# Fitting a nanobody to a Mucilaginibacter protein

A phenylalanine, set on a strand among methionines and polar residues, marks the binding site on the gliding motility-associated C-terminal domain-containing protein from Mucilaginibacter. The binder is a nanobody, and numbering is sequential along each chain. Every structure and outcome here is predicted, and none is measured.

Target sequence: FNNLYYPESLSEPSPYIALNEDGISVNRGLSPNGDGINDILMIKGITRYPDNKLMIMSRSGELVYEIKGYDNSNKVFDGHSNKTGAMQLPGTYFYSLDYSANGIAKHKTGFIVLKY

Starting nanobody: EVQLQESGGGLVQAGGSLRLSCAASGSISNFIFNGWYRQAPGKQREVVAVISSDGRIFYVDSVKGRFTISRDNAKNTVYLQMNSLKPEDTAVYYCNVIYRNDPDHAEWGKGTLVTVSS

Co-folded model of the target and the binder:
Amino acid sequence: FNNLYYPESLSEPSPYIALNEDGISVNRGLSPNGDGINDILMIKGITRYPDNKLMIMSRSGELVYEIKGYDNSNKVFDGHSNKTGAMQLPGTYFYSLDYSANGIAKHKTGFIVLKY
Amino acid sequence: EVQLQESGGGLVQAGGSLRLSCAASGSISNFIFNGWYRQAPGKQREVVAVISSDGRIFYVDSVKGRFTISRDNAKNTVYLQMNSLKPEDTAVYYCNVIYRNDPDHAEWGKGTLVTVSS
């Protein structure tokens, strides 16, 4: 499992998402059902880049989550909008992740699946 | 500010094809997502296809293999090629742009009607 492809035009995300050049990988989704498994959106490697910003948009094109300093612990997306407090409907969401690596601004987009 | 104008909608028989275009009145080089959405009567607007600023493409499951999104950056235009159309594809199709610096304010087109007869 490596960085050969990311299936942008396929119906489902690949089950294997490689780390990028900065060691960042955004998990394909989350299942915040309280079982301790994928209850948050995991972003592997993100704690090395504390100057980050994560935005999540709904499938209707509306911003539902926006945070600076995503850290997989205190600042997490667990399926609730931090704009309204509302639990989001299951389905596909879009993300935009900004971070700084070695003083260089980086930008990564993608898609995640929310299930309960 | 940027205006979005869809074109290419119309009436088509099941199994037919249409190509939608969405032209922006100015540069949208700071976008993060540019996409197609549709709204059928009595339903909420749903995503159809989205292309991101770094080239990622999403399709809703019901259109995969039949629809293709593409973008001409020089013309500030996004396209939706719709093949093998079904009556359930009947909807008003909207394009939008979401910007990195103002993601709460998406730009939306006025929509173009697609009717697929059986």

Mutations are always in the binder. Each variant is built on, and compared with, the working design, the best so far.

## 1. R56N

Problem: What does R56N do in CDR2?

Solution: It outperforms the starting design in silico and becomes the working design. Arginine rests against target F111. Asparagine keeps that contact and adds a hydrogen bond to the backbone of target T109. A short amide plausibly suits this strand, though the pose also shifts.

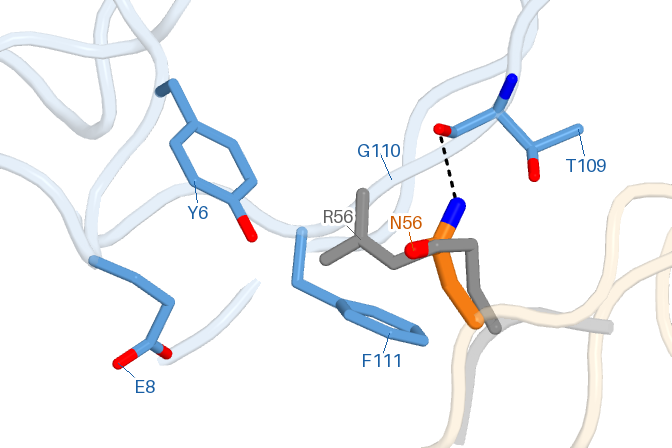
R56N near target T109, G110 and F111, with the old side chain gray, the new one orange and target residues blue. The close-ups each come from a single predicted structure, whose polar contacts are dashed; the text follows the consensus of the predictions, so the two can differ.

## 2. F58Y

Problem: How does F58Y, also in CDR2, fare?

Solution: The predicted effect is neutral, and F58 stays. Both rings lie against target T92, F94 and F111, and the added hydroxyl finds no partner.

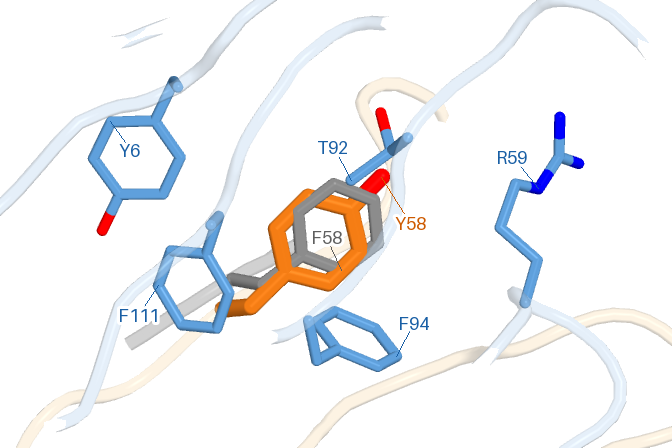
F58Y with target T92, F94 and F111.

## 3. I32V and S52G

Problem: What follows from I32V in CDR1 together with S52G in CDR2?

Solution: The pair comes out ahead in the prediction and is carried forward. Valine still touches target S96 but exchanges H107 for M55. Glycine gives up serine's hydrogen bond to target T109, while binder D54 gains contact with target K108. This variant cannot apportion the credit.

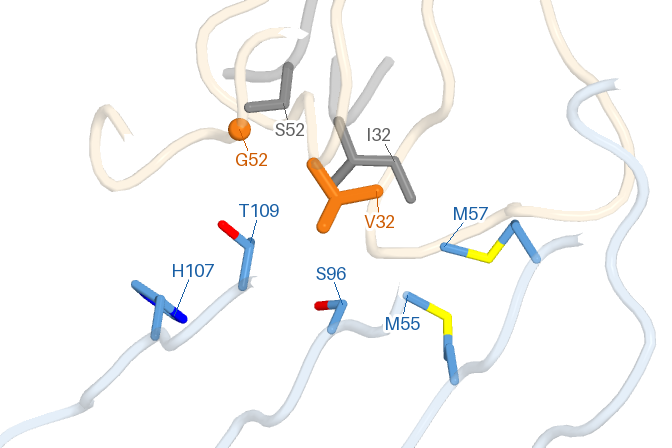
I32V and S52G with target M55, S96, H107 and T109.

## 4. D54Y

Problem: What happens with D54Y in CDR2?

Solution: It is predicted to diminish binding sharply and is dropped. Aspartate hydrogen-bonds to both the side chain and backbone of target T109. Tyrosine still contacts target K108 and T109, but bonds only through its own backbone. The ring apparently cannot replace the carboxylate's grip.

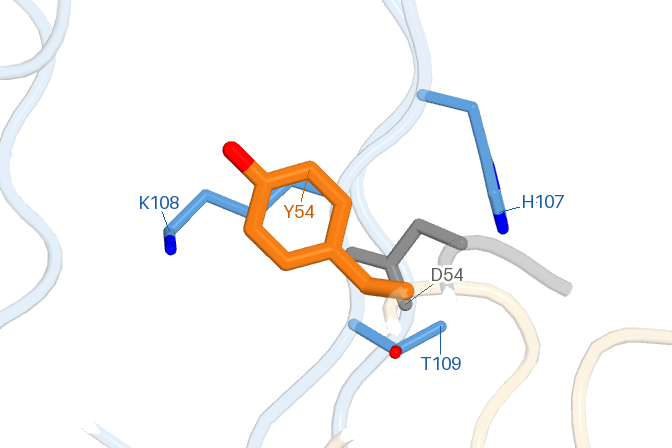
D54Y with target H107, K108 and T109.

## 5. F58Y

Problem: What does F58Y do in the current working design?

Solution: The prediction is about level, so phenylalanine remains. Contacts with target T92, F94 and F111 persist, suggesting that the ring does the work.

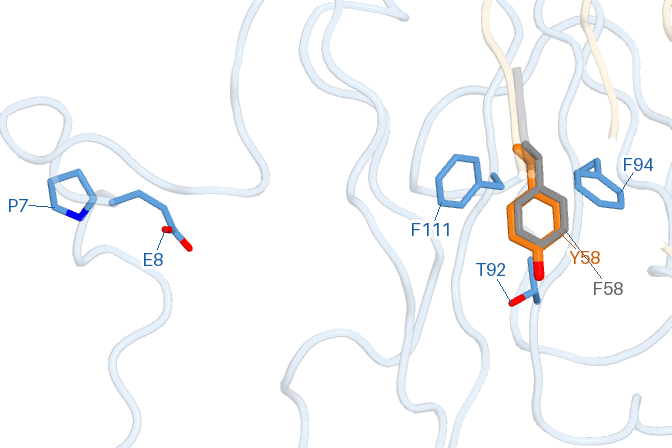
F58Y beside target T92, F94 and F111.

## 6. F33K

Problem: What is the effect of F33K in CDR1?

Solution: It is computed to be highly unfavorable and is discarded. Phenylalanine nestles among target M57, F94, Y95 and T109, whereas lysine yields no reliable binding arrangement. Burying a charge in this largely nonpolar patch is probably costly.

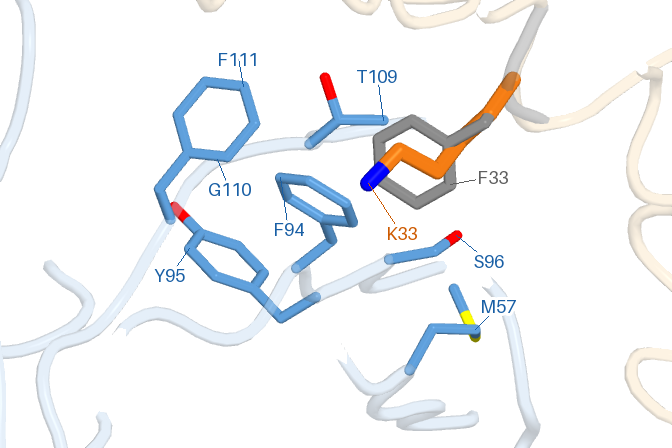
F33K, overlaid on the earlier pose, with target M57, F94, Y95 and T109.

## 7. F33L and N56G

Problem: How do F33L in CDR1 and N56G in CDR2 perform together?

Solution: They underperform badly in silico, and neither is kept. Leucine holds target M57 and F94 but loses Y95 and T109. Glycine forfeits the bond to the target T109 backbone, and the pose moves. Either loss could be responsible.

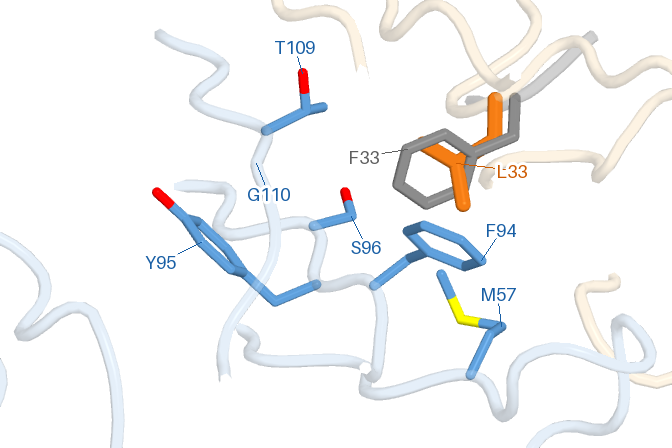
F33L with target M57, F94, Y95 and T109.

## 8. A106P

Problem: What comes of A106P in CDR3?

Solution: It is predicted to boost binding and joins the working design. Neither residue touches the target consistently. Elsewhere, target R59 gains a salt bridge with binder E46 and a backbone-to-backbone bond with binder V47, while losing its bond to binder Y37. Proline may act indirectly by stiffening the loop.

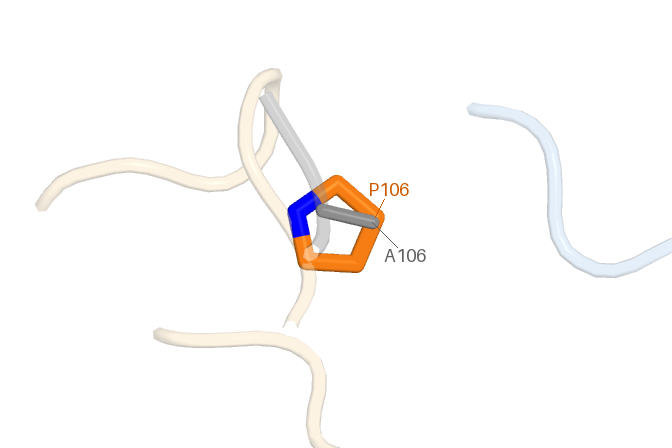
A106P, with no target residue near enough to draw.

## 9. D54Y and N56F

Problem: What results from combining D54Y and N56F in CDR2?

Solution: The variant comes out behind in the prediction and is set aside. Tyrosine turns to hydrogen-bond with target H107, and phenylalanine spreads over target F94, T109, G110 and F111. Both positions lose their bonds to target T109, which the extra packing apparently cannot offset.

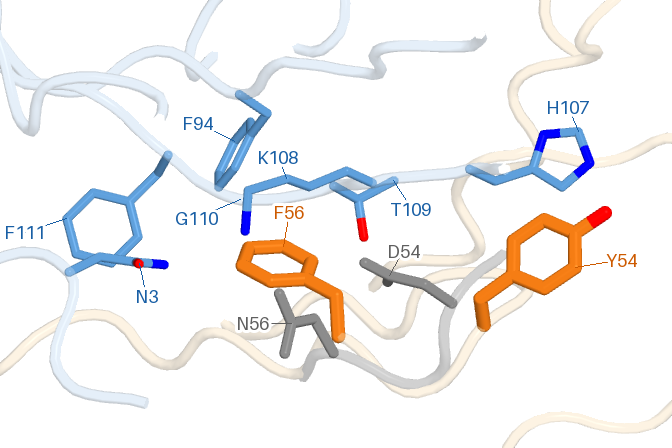
D54Y and N56F with target F94, H107, T109 and F111.

## 10. D54A

Problem: How does D54A affect the design?

Solution: The predicted effect is strongly negative, so D54 stays. Alanine only grazes target H107 and T109, and aspartate's two hydrogen bonds vanish. Since a small replacement also suffers, bulk alone is unlikely to explain the tyrosine result.

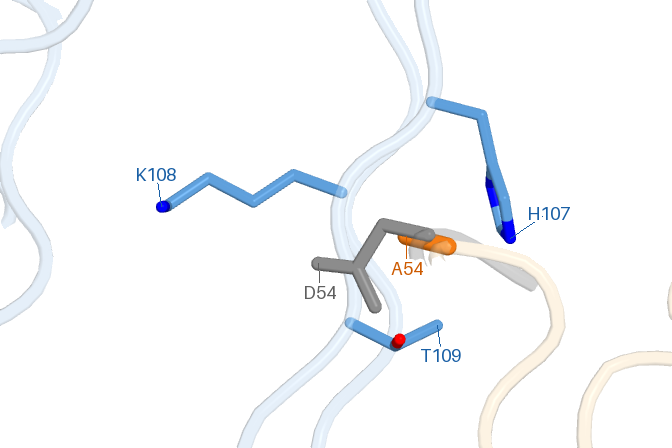
D54A with target H107, K108 and T109.

## 11. P103L

Problem: What does P103L do in CDR3?

Solution: It falls far behind in the prediction and is not retained. Proline sits against target M55 and L63, while leucine keeps M55 and trades L63 for K53. That modest swap hardly explains the drop, so proline may also shape the loop.

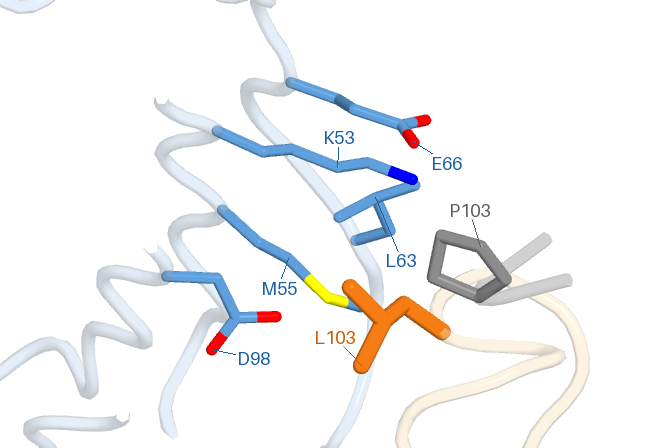
P103L with target K53, M55 and L63.

## 12. F33R

Problem: And F33R in CDR1?

Solution: The variant heavily underperforms in silico, leaving F33 in place. As with lysine, no dependable pose emerges. The patch around target M57, F94 and Y95 seems to favor an aromatic ring over a positive charge.

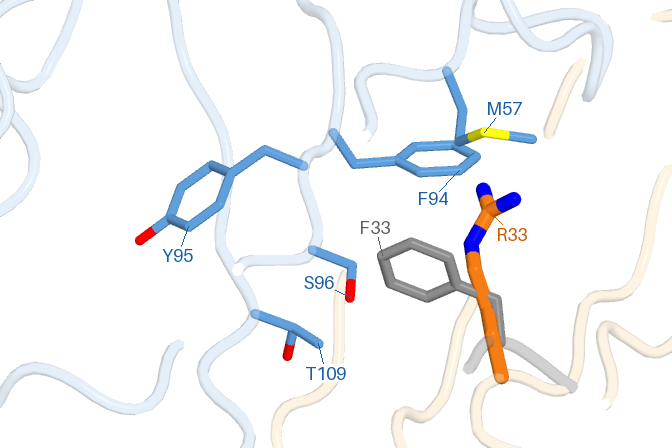
F33R, overlaid on the earlier pose, with target M57, F94 and Y95.

## 13. I98L

Problem: What changes with I98L in CDR3?

Solution: It is computed to be favorable and is adopted. Isoleucine presses on target M57, which leucine merely brushes, so local contact does not explain the gain. The binder may settle differently: its F58 exchanges target T92 for T109 and G110, and its D61 bonds to target S9.

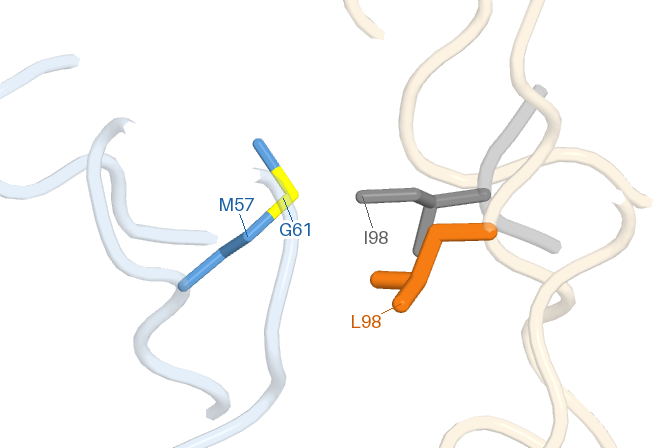
I98L with target M57 and G61.

## 14. G52S

Problem: What happens when G52S restores the original CDR2 serine?

Solution: Predicted binding is greatly diminished, and glycine stays. Serine regains its hydrogen bond to target T109, but binder D54 loses target K108, and the salt bridge from binder E46 to target R59 disappears. Glycine may give the loop room or flexibility worth more than that bond.

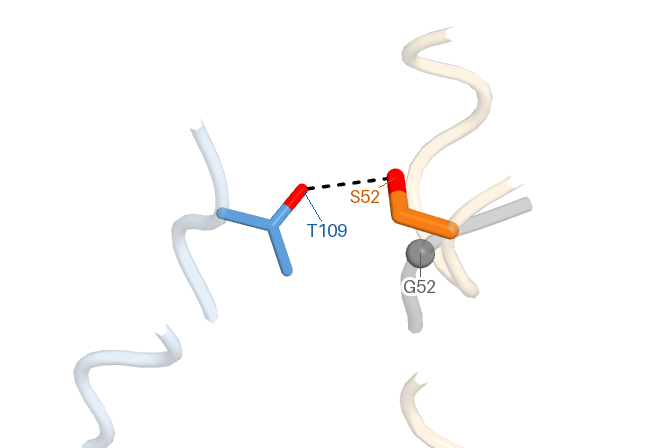
G52S beside target T109.

## 15. V50E and G52Y

Problem: How do V50E and G52Y fare in CDR2?

Solution: Their predicted effect is severely negative, and both are dropped. Valine and glycine lightly touch target F94 and T109, respectively, while the variant has no trustworthy pose. A buried charge, crowding by the ring, or both could be the cause.

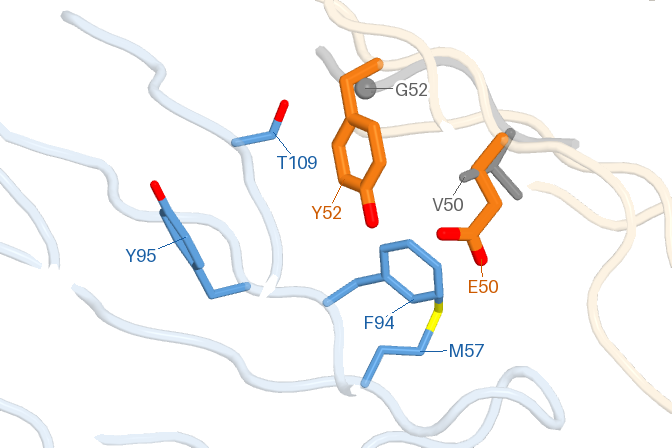
V50E and G52Y, overlaid on the earlier pose, with target F94 and T109.

## 16. D54G

Problem: What is the outcome of D54G?

Solution: It comes out well behind in the prediction, and aspartate remains. Glycine offers only a bond from its backbone to target T109, losing the side-chain bonds and the packing along target H107 to T109. This again points to the carboxylate.

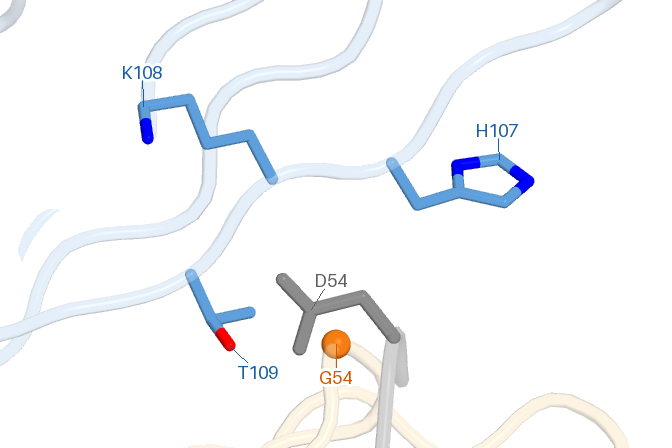
D54G with target H107, K108 and T109.

## 17. S53Q and R100Y

Problem: What do S53Q in CDR2 and R100Y in CDR3 do jointly?

Solution: Together they are computed to be very unfavorable and are discarded. Glutamine bonds to target H107, which serine scarcely reaches. Tyrosine hydrogen-bonds to target D98 and H107 but lacks arginine's salt bridge with D98. Binder D61 also loses target S9 and L10. The lost charge pair may matter, but neither mutation is tested alone.

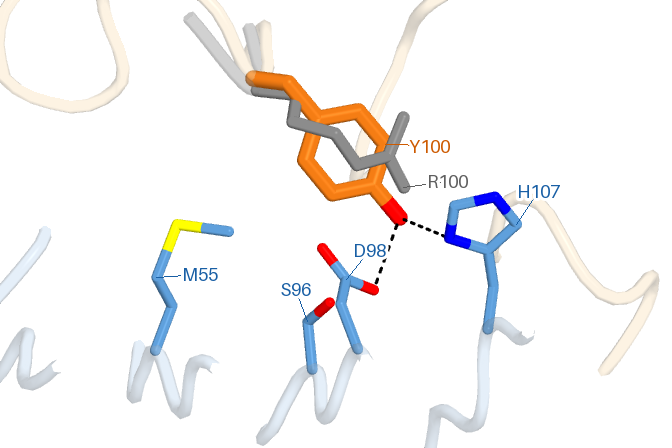
R100Y with target M55, D98 and H107.

## 18. D104Y

Problem: What does D104Y bring to CDR3?

Solution: It underperforms in silico and is left out. Aspartate lies near the like-charged target E66 but forms a salt bridge with target K83. Tyrosine instead contacts target K53, M55 and E66, bonding to K53, and the pose shifts. Removing the repulsion seemingly does not repay the lost bridge.

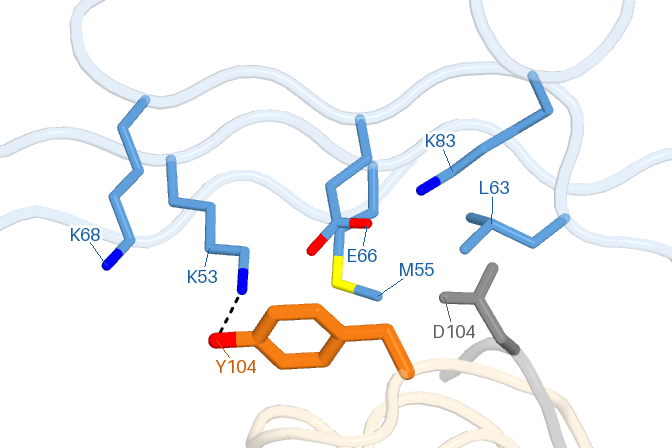
D104Y with target K53, M55, E66 and K83.

## 19. D54Y

Problem: How does D54Y fare in the present working design?

Solution: The predicted effect is strongly negative, and D54 is kept. Tyrosine bonds to target T109 only through its own backbone. The pose changes, and binder E46 and V47 lose their bonds to target R59, suggesting that aspartate helps seat the whole nanobody.

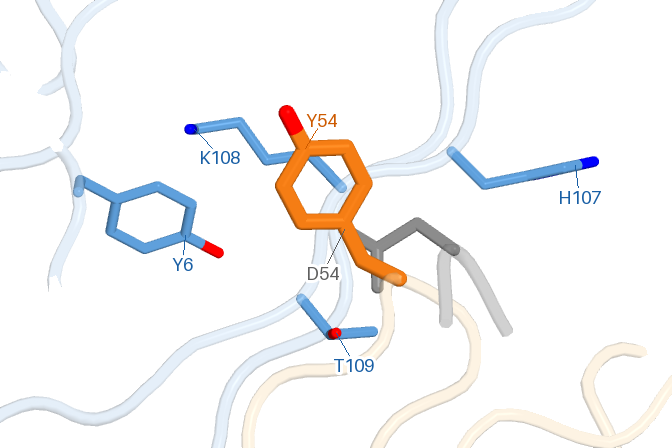
D54Y near target H107, K108 and T109.

## What the predictions favor

The best design carries I32V, S52G, R56N, I98L and A106P. It comes out far ahead of the start in the prediction, with a confidently modelled interface.

Final nanobody: EVQLQESGGGLVQAGGSLRLSCAASGSISNFVFNGWYRQAPGKQREVVAVIGSDGNIFYVDSVKGRFTISRDNAKNTVYLQMNSLKPEDTAVYYCNVLYRNDPDHPEWGKGTLVTVSS

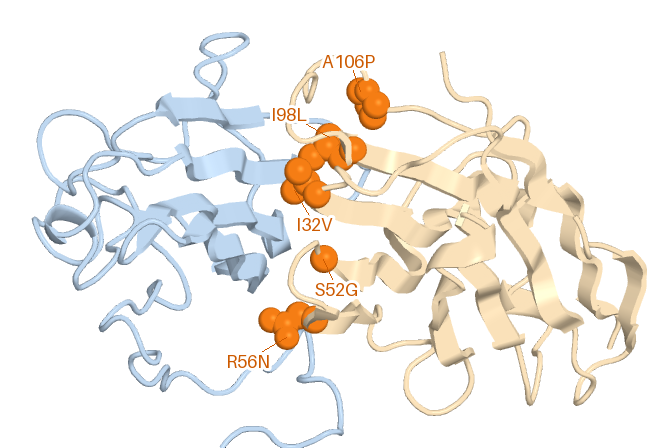
The final complex, with the target pale blue, the binder pale orange and the changed side chains as orange spheres.

The predictions favor aromatic rings around target F94: phenylalanine at binder position 33, and phenylalanine or tyrosine at 58. At target T109 they favor short hydrogen-bonding side chains, binder D54 and N56, with glycine at 52.

In CDR3 they favor leucine at 98, prolines at 103 and 106, and D104 opposite target K83. Binder R100 pairs with target D98, although its role is not isolated. The framework contributes too, with binder E46 and V47 holding target R59, and binder D61 bonding to the target loop from S9 to S11.

The predictions argue against a positive charge at binder position 33, a side chain at 52, and giving up the carboxylate at 54. On this target, a new contact is not enough if it comes at the expense of those that seat the binder.